# Mutating a nanobody against adenosylmethionine decarboxylase

The starting design was a 112-residue nanobody directed at adenosylmethionine decarboxylase from Hyphomicrobiales, or possibly one domain of that enzyme. None of these binders was made or assayed, and all structures and binding effects are predictions.

Target sequence: MNNARFLTDSRRIIKALRQASKDAHANLLAVHHHIFTPDGGVTAFALLAESHISIHTWPESSYAALDIFMCGACDPLACLPALTSALLPSRLVITRVMRGIASCEALALASD

Starting nanobody: EVQLVESGGGLVQAGGSLRLSCVASGITLSNSLLAWYRQPPGNERDWVATIYREITSYADSVKGRFTVSRDNAKNTLYLQMNSLEPEDTATYYCWDGTENIWGQGTLVTVSS

Here is the predicted structure of the unmutated complex.
């Protein structure tokens, strides 16, 4: 995500991860995060049943990188409304990778 | 060739309503991540609303007044704007985040 906003707001990011999990009908097991100094970048991880969502923010570059890994009937694109509304990117780059085991799909969100 | 074409903008009195349309060609919108953005005169582009399948999200400034929707048969994205305010004056753009393409924009002017 490029030109993203609220990249130091860990509460907003965690709220978005919970909502994204609900929208994808995923089973949320835990959410963990860490805030880095001096720029306040956030790493957050949503642990899901057989799945996960991760986010890393670089406030100094207005940049966020996300990985969404989901299996079965879950659709990782369903996570994007909550995540885009939380970070308000002007540009979103999506890379989709199908994995042959258990019909899993990985969605990487990054600039460039 | 893929393109998005917005229409339905114009001049409207405060408190009025307007419906914007975004017609796609060269792609099918039904499984795309879609959004409306707006650019107020002299300001940066702001996110307005996102839709993916049945999942919608809205900027706080437009919640309860604007509704995003999609007609798959017409391959068209809509923005219904009610209770318009002068602060809603902007050029409105549709965006397909899955294909990373923008429309040309349609101007909405709300007079007091």
């Amino acid at each position: 995500m490029n030109n993203a906003r609220f990249l130091t707001d860990s509460r907003r990011i965690i709220k978005a991860l919970r909502q994204a999990s609900k929208d994808a009908h995923a089973n949320l097991l835990a959410v963990h995060h860490h805030i880095f100094t001096p720029d306040g970048g956030v790493t957050a991880f949503a642990l899901l049943a057989e799945s996960h969502i991760s986010i890393h923010t670089w406030p100094e570059s207005s940049y966020a990188a996300l990985d969404i890994f989901m299996c079965g009937a879950c659709d990782p694109l369903a996570c994007l409304p909550a995540l885009t509304s939380a970070l308000l990117p002007s540009r979103l780059v999506i890379t989709r990778v199908m994995r042959g085991i258990a019909s899993c799909e990985a969605l990487a969100l990054a600039s460039d | 060739e893929v393109q998005l074409v917005e229409s339905g903008g114009g001049l409207v009195q405060a408190g009025g309503s307007l419906r914007l349309s975004c017609v796609a060609s060269g792609i099918t919108l039904s499984n795309s991540l879609l959004a409306w953005y707006r650019q107020p005169p002299g300001n940066e582009r702001d996110w307005v609303a996102t839709i993916y399948r049945e999942i919608t999200s809205y900027a706080d400034s437009v919640k309860g007044r604007f509704t995003v929707s999609r007609d798959n048969a017409k391959n068209t994205l809509y923005l219904q704007m009610n209770s318009l305010e002068p602060e809603d004056t902007a050029t409105y753009y549709c965006w397909d985040g899955t294909e990373n393409i923008w429309g040309q924009g349609t101007l909405v002017t709300v007079s007091s």

Residues are numbered sequentially along each chain, without an antibody numbering scheme.

The nanobody sat across a target helix and a neighbouring strand. In its CDR2, Tyr52 hydrogen-bonded to target Asp75 and lay against that residue, Leu77, Ala78 and Pro81, while Arg53 formed a salt bridge with Asp75. Binder Thr50 touched Pro81, Ser57 hydrogen-bonded to its backbone, and Ile55 covered target Asp23, Ala78 and Pro81.

Leu33 in CDR1 rested on target Leu80 and Pro81, and Trp95 in CDR3 on target Leu92. From the framework, Trp47 met target Ser85 and Leu88, and Tyr37 hydrogen-bonded to the backbone of target Pro89.

Each candidate was built from and compared with the incumbent, the best design up to that point.

## 1. I55F + T98V

Introduced into the starting design, I55F + T98V produced a large loss in predicted binding. Binder Ile55 had covered target Asp23, Ala78 and Pro81, while Thr98 in CDR3 only grazed target Ile94. The candidate had no reliable placement, so its contacts could not be read, though a phenyl ring may have been too bulky at 55.

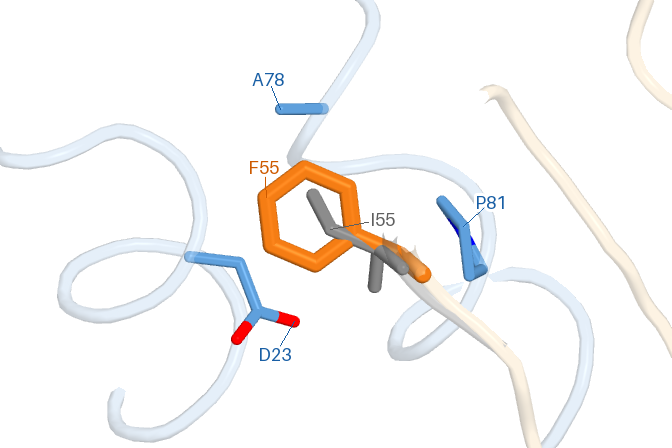
I55F beside target Asp23, Ala78 and Pro81, with the old side chain gray, the new one orange and target residues blue. Dashes in these pictures mark polar contacts in a single prediction; the text follows the consensus of the predictions, so the two can differ.

## 2. I55T + S57F

I55T + S57F: a much worse binder, by prediction. No trustworthy pose emerged. Threonine offered less nonpolar surface than Ile55, and phenylalanine removed the hydroxyl from Ser57, which had bonded to the target's Pro81 backbone. Either could have been responsible.

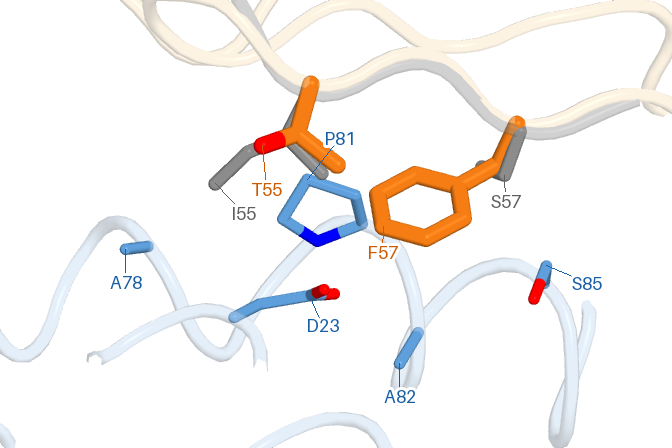
I55T + S57F laid onto the earlier pose, near target Asp23, Ala78, Pro81 and Ser85.

## 3. G97Y + N100D

For the G97Y + N100D variant, we expected stronger binding than the incumbent's. In CDR3, Gly97 had barely reached target Leu92 and Ile94, whereas Tyr97 packed against Ile94. Asp100, like the asparagine before it, only brushed target Arg91, although its charge was complementary.

The pose also shifted, bringing binder Tyr37 against target Ser90 and letting binder Thr50 hydrogen-bond to target Thr84. Both mutations were carried forward, their shares of the gain unresolved.

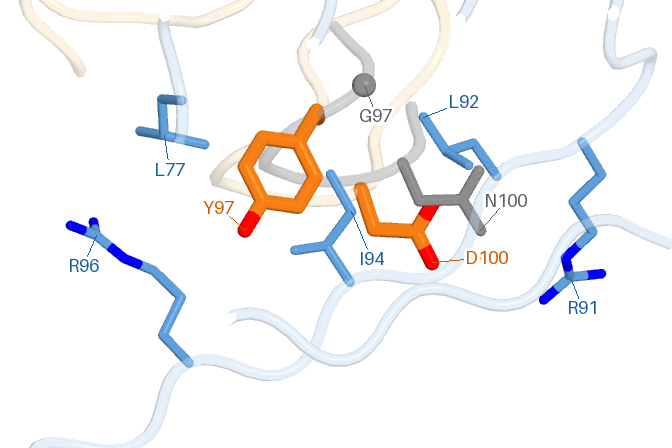
G97Y + N100D with target Arg91, Leu92 and Ile94.

## 4. Y52L + Y58F

In the new incumbent, Y52L + Y58F caused a steep drop in predicted binding, leaving no dependable pose. In CDR2, Tyr58 had hardly touched target Ser85, while Tyr52 had bonded to target Asp75 and covered the helix. Losing Tyr52 therefore seemed the likelier cause.

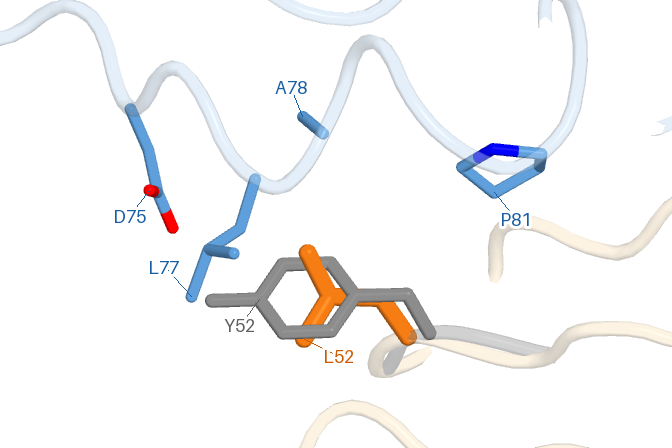
Y52L with target Asp75, Leu77, Ala78 and Pro81.

## 5. L33I + I55L

L33I + I55L: a better binder in the model. Binder Ile33 kept the contact with target Leu80 and added Leu77, while Leu55 covered Asp23, Ala78 and Pro81 as isoleucine had. Both swaps moved a branch point without changing size, perhaps refining the fit. The pair was retained.

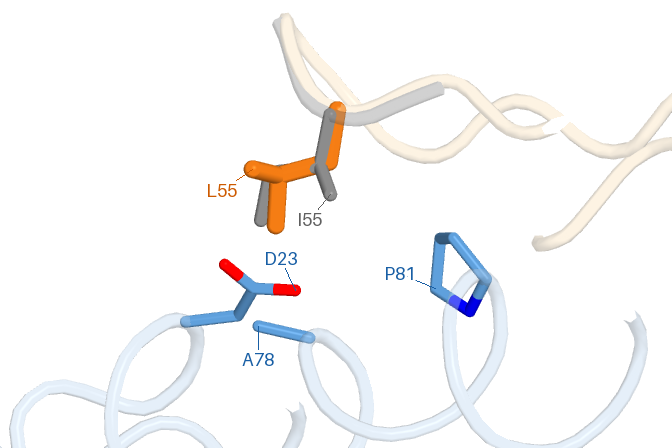
I55L with target Asp23, Ala78 and Pro81.

## 6. Y97G + T98L

With Y97G + T98L, binding was expected to be stronger than the incumbent's. Binder Tyr97, which by then lay on target Thr84 and Leu92, became a glycine that merely grazed Ile94. Thr98 had barely reached target Arg96, but Leu98 settled against target Leu77.

That hydrophobic pairing may have outweighed the losses, which included binder Tyr37's hydrogen bond and packing with target Pro89, and binder Trp95's contact with target Arg91. This candidate became the incumbent.

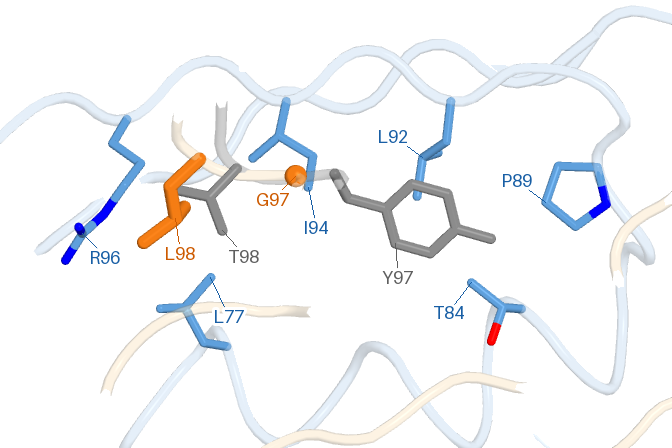
Y97G + T98L with target Leu77, Thr84, Leu92, Ile94 and Arg96.

## 7. S57A + G97Y

Added to the incumbent, S57A + G97Y sharply reduced predicted binding. Alanine could not make binder Ser57's hydrogen bond to the Pro81 backbone, and tyrosine returned bulk to a CDR3 that now held Leu98. Without a credible pose, neither effect could be assessed.

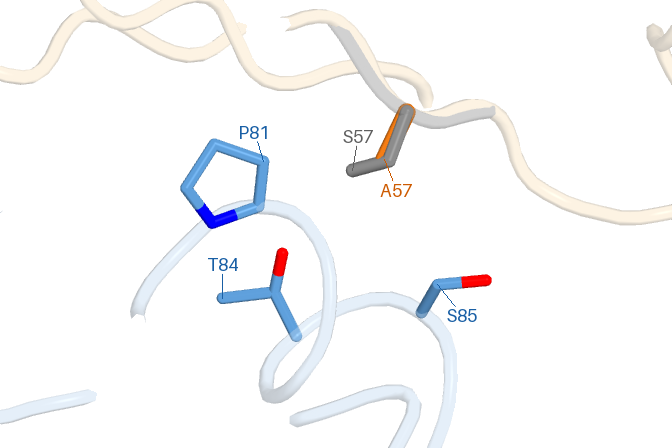
S57A laid onto the earlier pose, near target Pro81, Thr84 and Ser85.

## 8. I33L + S57A

I33L + S57A: essentially no change in predicted binding. Binder Leu33 rested on target Leu80 as Ile33 had, and Ala57 still touched Pro81 without the hydrogen bond. The binder also lost Thr50's bond to Thr84 and Tyr52's packing on Pro81.

The incumbent stayed. Since Ala57 was tolerated here, candidate 7 probably suffered from Tyr97 in that background, or from the combination.

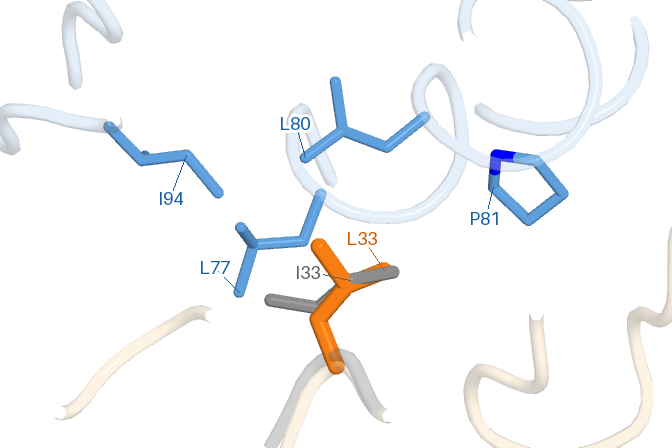
I33L with target Leu77, Leu80, Pro81 and Ile94.

## 9. Y52T + T56I

For Y52T + T56I, we expected far weaker binding than the incumbent's. Binder Thr52 reached only Pro81, giving up target Asp75, Leu77 and Ala78, and position 56 in CDR2 skimmed Pro81 before and after. Binder Leu55 lost Ala78, while Ile33 gained target Leu77 and Ile94, apparently too little to replace the tyrosine.

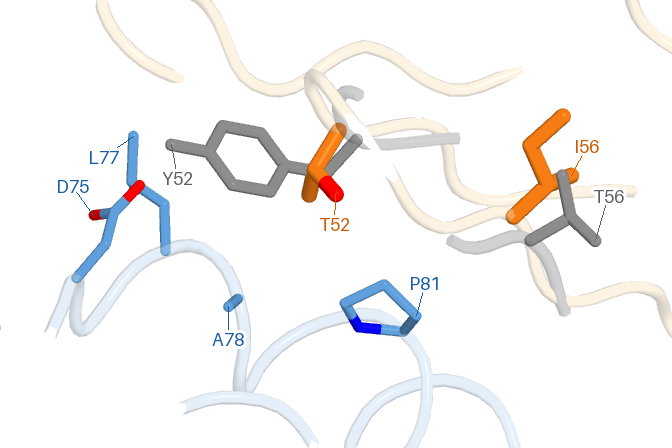
Y52T + T56I with target Asp75, Leu77, Ala78 and Pro81.

## 10. R53G + L55W

Placed in the incumbent, R53G + L55W brought a large predicted loss. Glycine abolished binder Arg53's salt bridge with target Asp75. Trp55 kept leucine's contacts and added a hydrogen bond to target Asp23, but binder Tyr52 came off Pro81. The missing charge, the larger ring or both could explain the result.

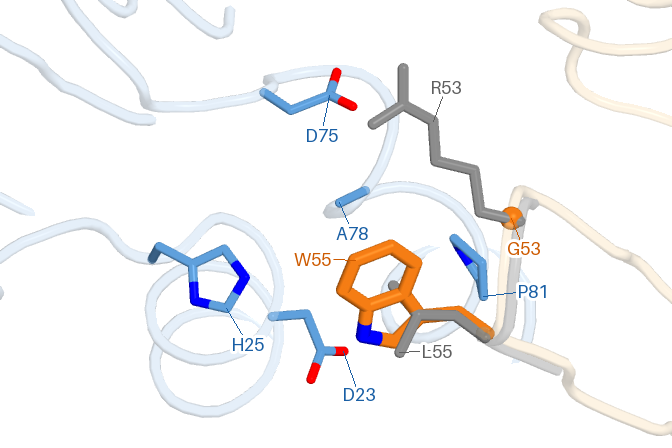
R53G + L55W with target Asp23, Asp75, Ala78 and Pro81.

## 11. R53K + L55Q

R53K + L55Q: a worse binder, as modelled. Binder Lys53 preserved the salt bridge with Asp75. Gln55 stayed against target Asp23 and Ala78 and bonded to the Ala78 backbone, but left Pro81, and binder Thr50 lost its bond to Thr84. The new polar contact seemed a poor trade for covering the nonpolar proline ring.

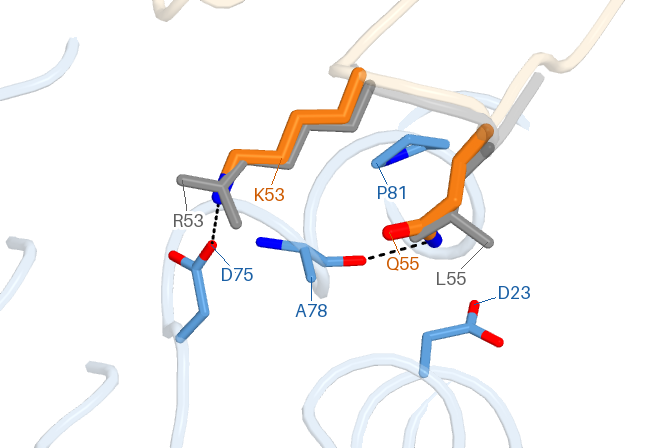
R53K + L55Q with target Asp23, Asp75, Ala78 and Pro81.

## 12. I33L + Y52L

We expected the I33L + Y52L variant to bind much more weakly than the incumbent. Binder Leu33 touched target Pro81 as well as Leu80, but Leu52 held only Leu77 and Pro81, losing Asp75 and Ala78. The bond from binder Thr50 to Thr84 also disappeared. Because I33L had been tolerated in candidate 8, Y52L was the probable cause.

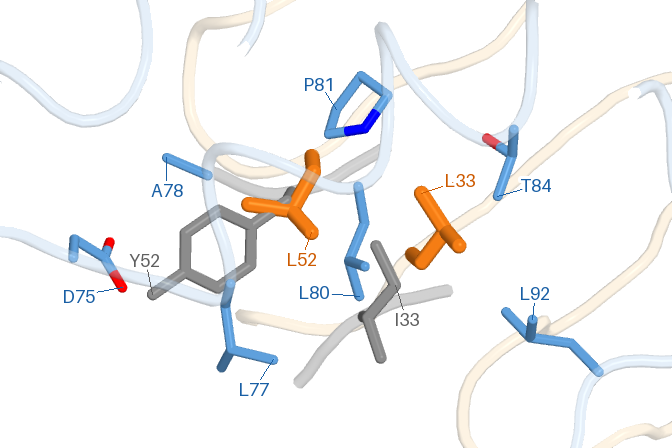
I33L + Y52L with target Asp75, Leu77, Ala78, Leu80 and Pro81.

## 13. Y52M + R53Q

Introducing Y52M + R53Q produced a major loss in computed binding, and the pose became uncertain. Both original binder residues had engaged target Asp75. Methionine lacks tyrosine's hydroxyl and glutamine lacks arginine's charge, so that anchor was plausibly lost.

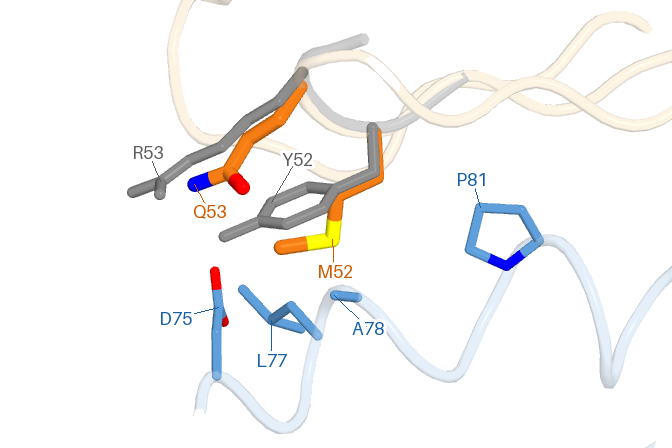
Y52M + R53Q laid onto the earlier pose, near target Asp75, Leu77, Ala78 and Pro81.

## 14. Y52N + L55H

Y52N + L55H: a far poorer predicted binder. There was no convincing pose to inspect. Binder Tyr52 and Leu55 had jointly covered target Ala78 and Pro81, and their more polar replacements were probably ill suited to that surface.

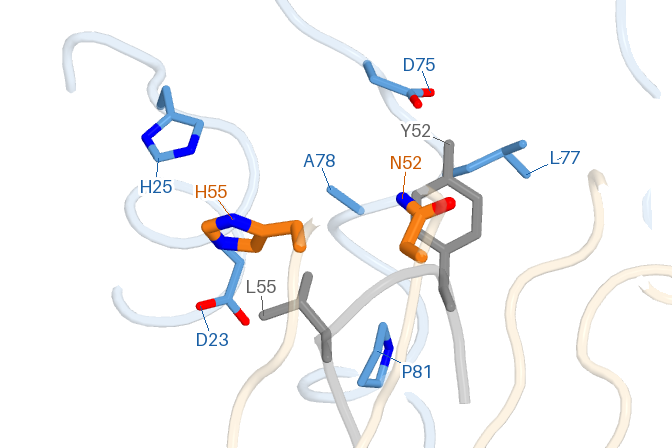
Y52N + L55H with target Asp23, Asp75, Leu77, Ala78 and Pro81.

## 15. L55Y + L98R

For L55Y + L98R, predicted binding fell far below the incumbent's. Binder Tyr55 kept Ala78 and Pro81, left Asp23, reached Leu77 and hydrogen-bonded to Asp75. Arg98 gave up leucine's packing on target Leu77 and found no lasting partner. A charged side chain probably suited that spot poorly, though the ring at 55 may also have contributed.

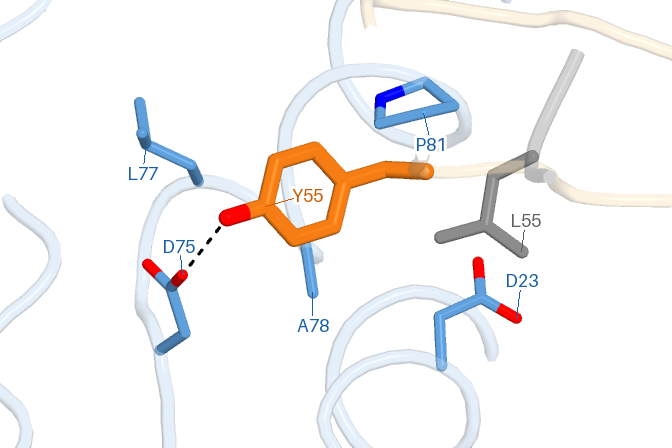
L55Y with target Asp23, Asp75, Leu77, Ala78 and Pro81.

## 16. Y52F + L55F

In the incumbent, Y52F + L55F led to a large decline in predicted binding. Both phenylalanines touched the same target residues as their predecessors, but Phe52 had no hydroxyl to bond with Asp75. This suggested that the hydrogen bond mattered, although Phe55, also present in candidate 1, could have shared the blame.

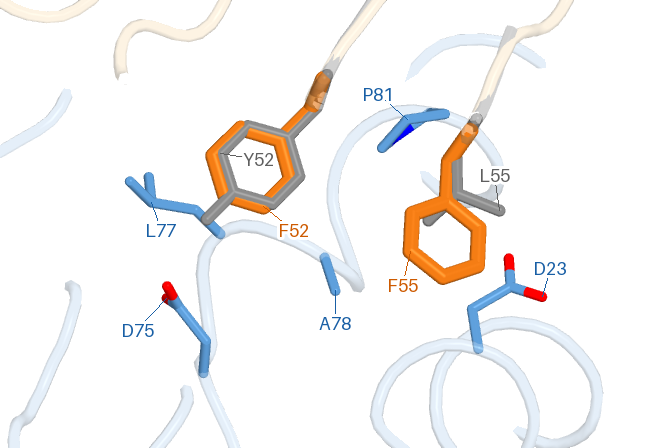
Y52F + L55F with target Asp23, Asp75, Leu77, Ala78 and Pro81.

## 17. Y52H + S57W

Y52H + S57W: a much weaker binder in the prediction, with no reliable pose. Histidine at binder position 52 may have been too short to reach Asp75 as tyrosine did. Tryptophan may have crowded the helix where Ser57 had sat against Pro81.

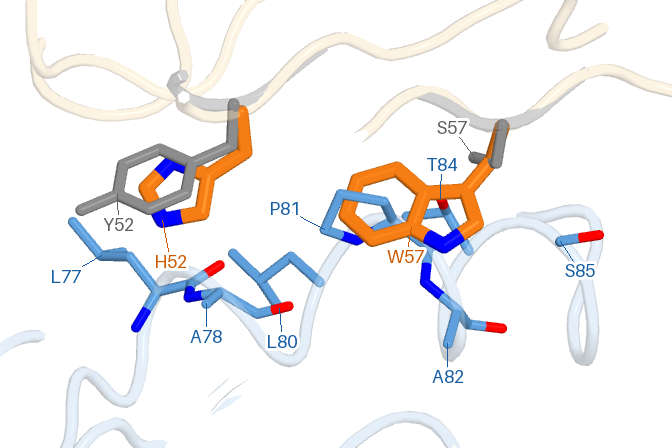
Y52H + S57W laid onto the earlier pose, near target Leu77, Ala78, Pro81, Thr84 and Ser85.

## 18. Y52L + L55K

For the Y52L + L55K variant, we expected binding far weaker than the incumbent's. Binder Leu52 kept Leu77, Ala78 and Pro81 but lost Asp75. Lys55 formed a salt bridge with target Asp23 while abandoning Ala78 and Pro81, and binder Thr50 lost its bond to Thr84. The new ion pair apparently could not compensate.

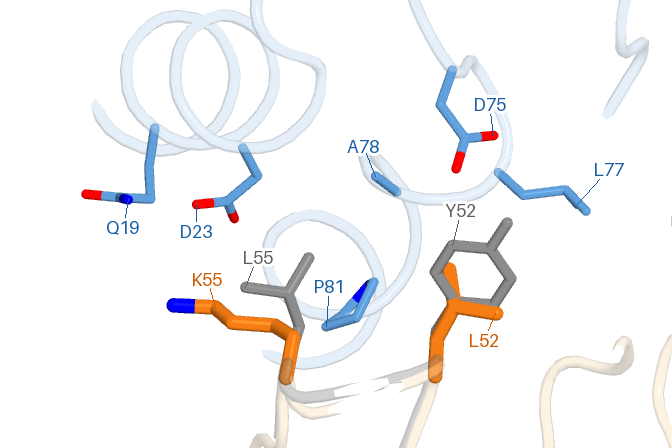
Y52L + L55K with target Asp23, Asp75, Leu77, Ala78 and Pro81.

## 19. W95V + G97Y

Introduced into the incumbent, W95V + G97Y produced a gain in predicted binding. Binder Trp95 had rested on target Leu92, whereas Val95 made no steady contact. Tyr97 took over Leu92 and also packed on Thr84, which glycine had not reached. Binder Tyr37 regained its bond to the Pro89 backbone, and Leu98 added target Ile94.

Set against candidate 7, this suggested that shrinking residue 95 made room for Tyr97 alongside Leu98, though the two candidates also differed at 57. Both mutations were kept.

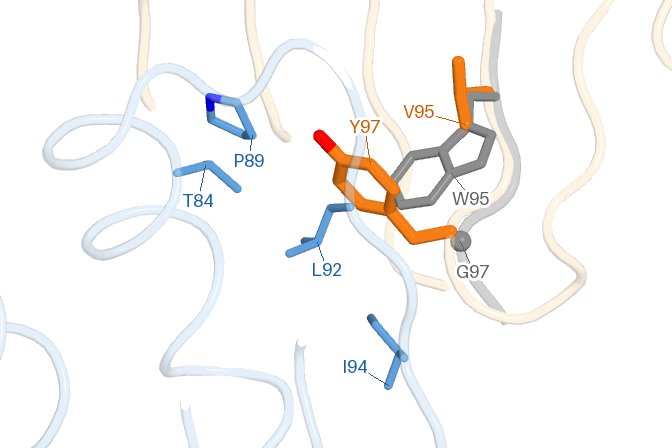
W95V + G97Y with target Thr84, Pro89, Leu92 and Ile94.

## The best design and what the target favors

Candidate 19 was the best overall, carrying L33I + I55L + W95V + G97Y + T98L + N100D. It was predicted to bind far better than the starting design, with a confidently modelled interface.

Final nanobody: EVQLVESGGGLVQAGGSLRLSCVASGITLSNSILAWYRQPPGNERDWVATIYRELTSYADSVKGRFTVSRDNAKNTLYLQMNSLEPEDTATYYCVDYLEDIWGQGTLVTVSS

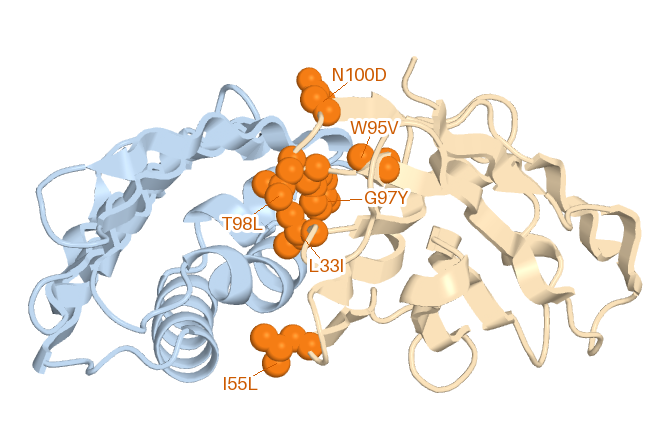
The final complex, with the target pale blue, the binder pale orange and side chains that differ from the start as orange spheres.

The predictions favored tyrosine at binder position 52, whose ring covered the helix while its hydroxyl bonded to target Asp75. Every candidate replacing it fared far worse, though each carried a second mutation. Beside it, Arg53 supplied a positive charge for Asp75.

Target Ala78 and Pro81 appeared to prefer a medium-sized aliphatic residue at binder position 55, with leucine in the best design. Aromatic, polar and charged replacements appeared only in poorer candidates, even when they added a hydrogen bond or salt bridge. Isoleucine or leucine at 33 suited target Leu80, and serine or alanine fitted at 57.

In CDR3, the predictions favored Leu98 against target Leu77 and Ile94, and Tyr97 against Thr84 and Leu92, accompanied by the smaller Val95. Asp100 ended in a salt bridge with target Arg91. Binder Tyr37, Trp47 and Thr50 completed the interface, though they were never varied.

The changes to avoid, on these predictions, were weakening the hold on Asp75, placing large rings at 55 or 57, and trading hydrophobic cover at 55 or 98 for polarity or charge.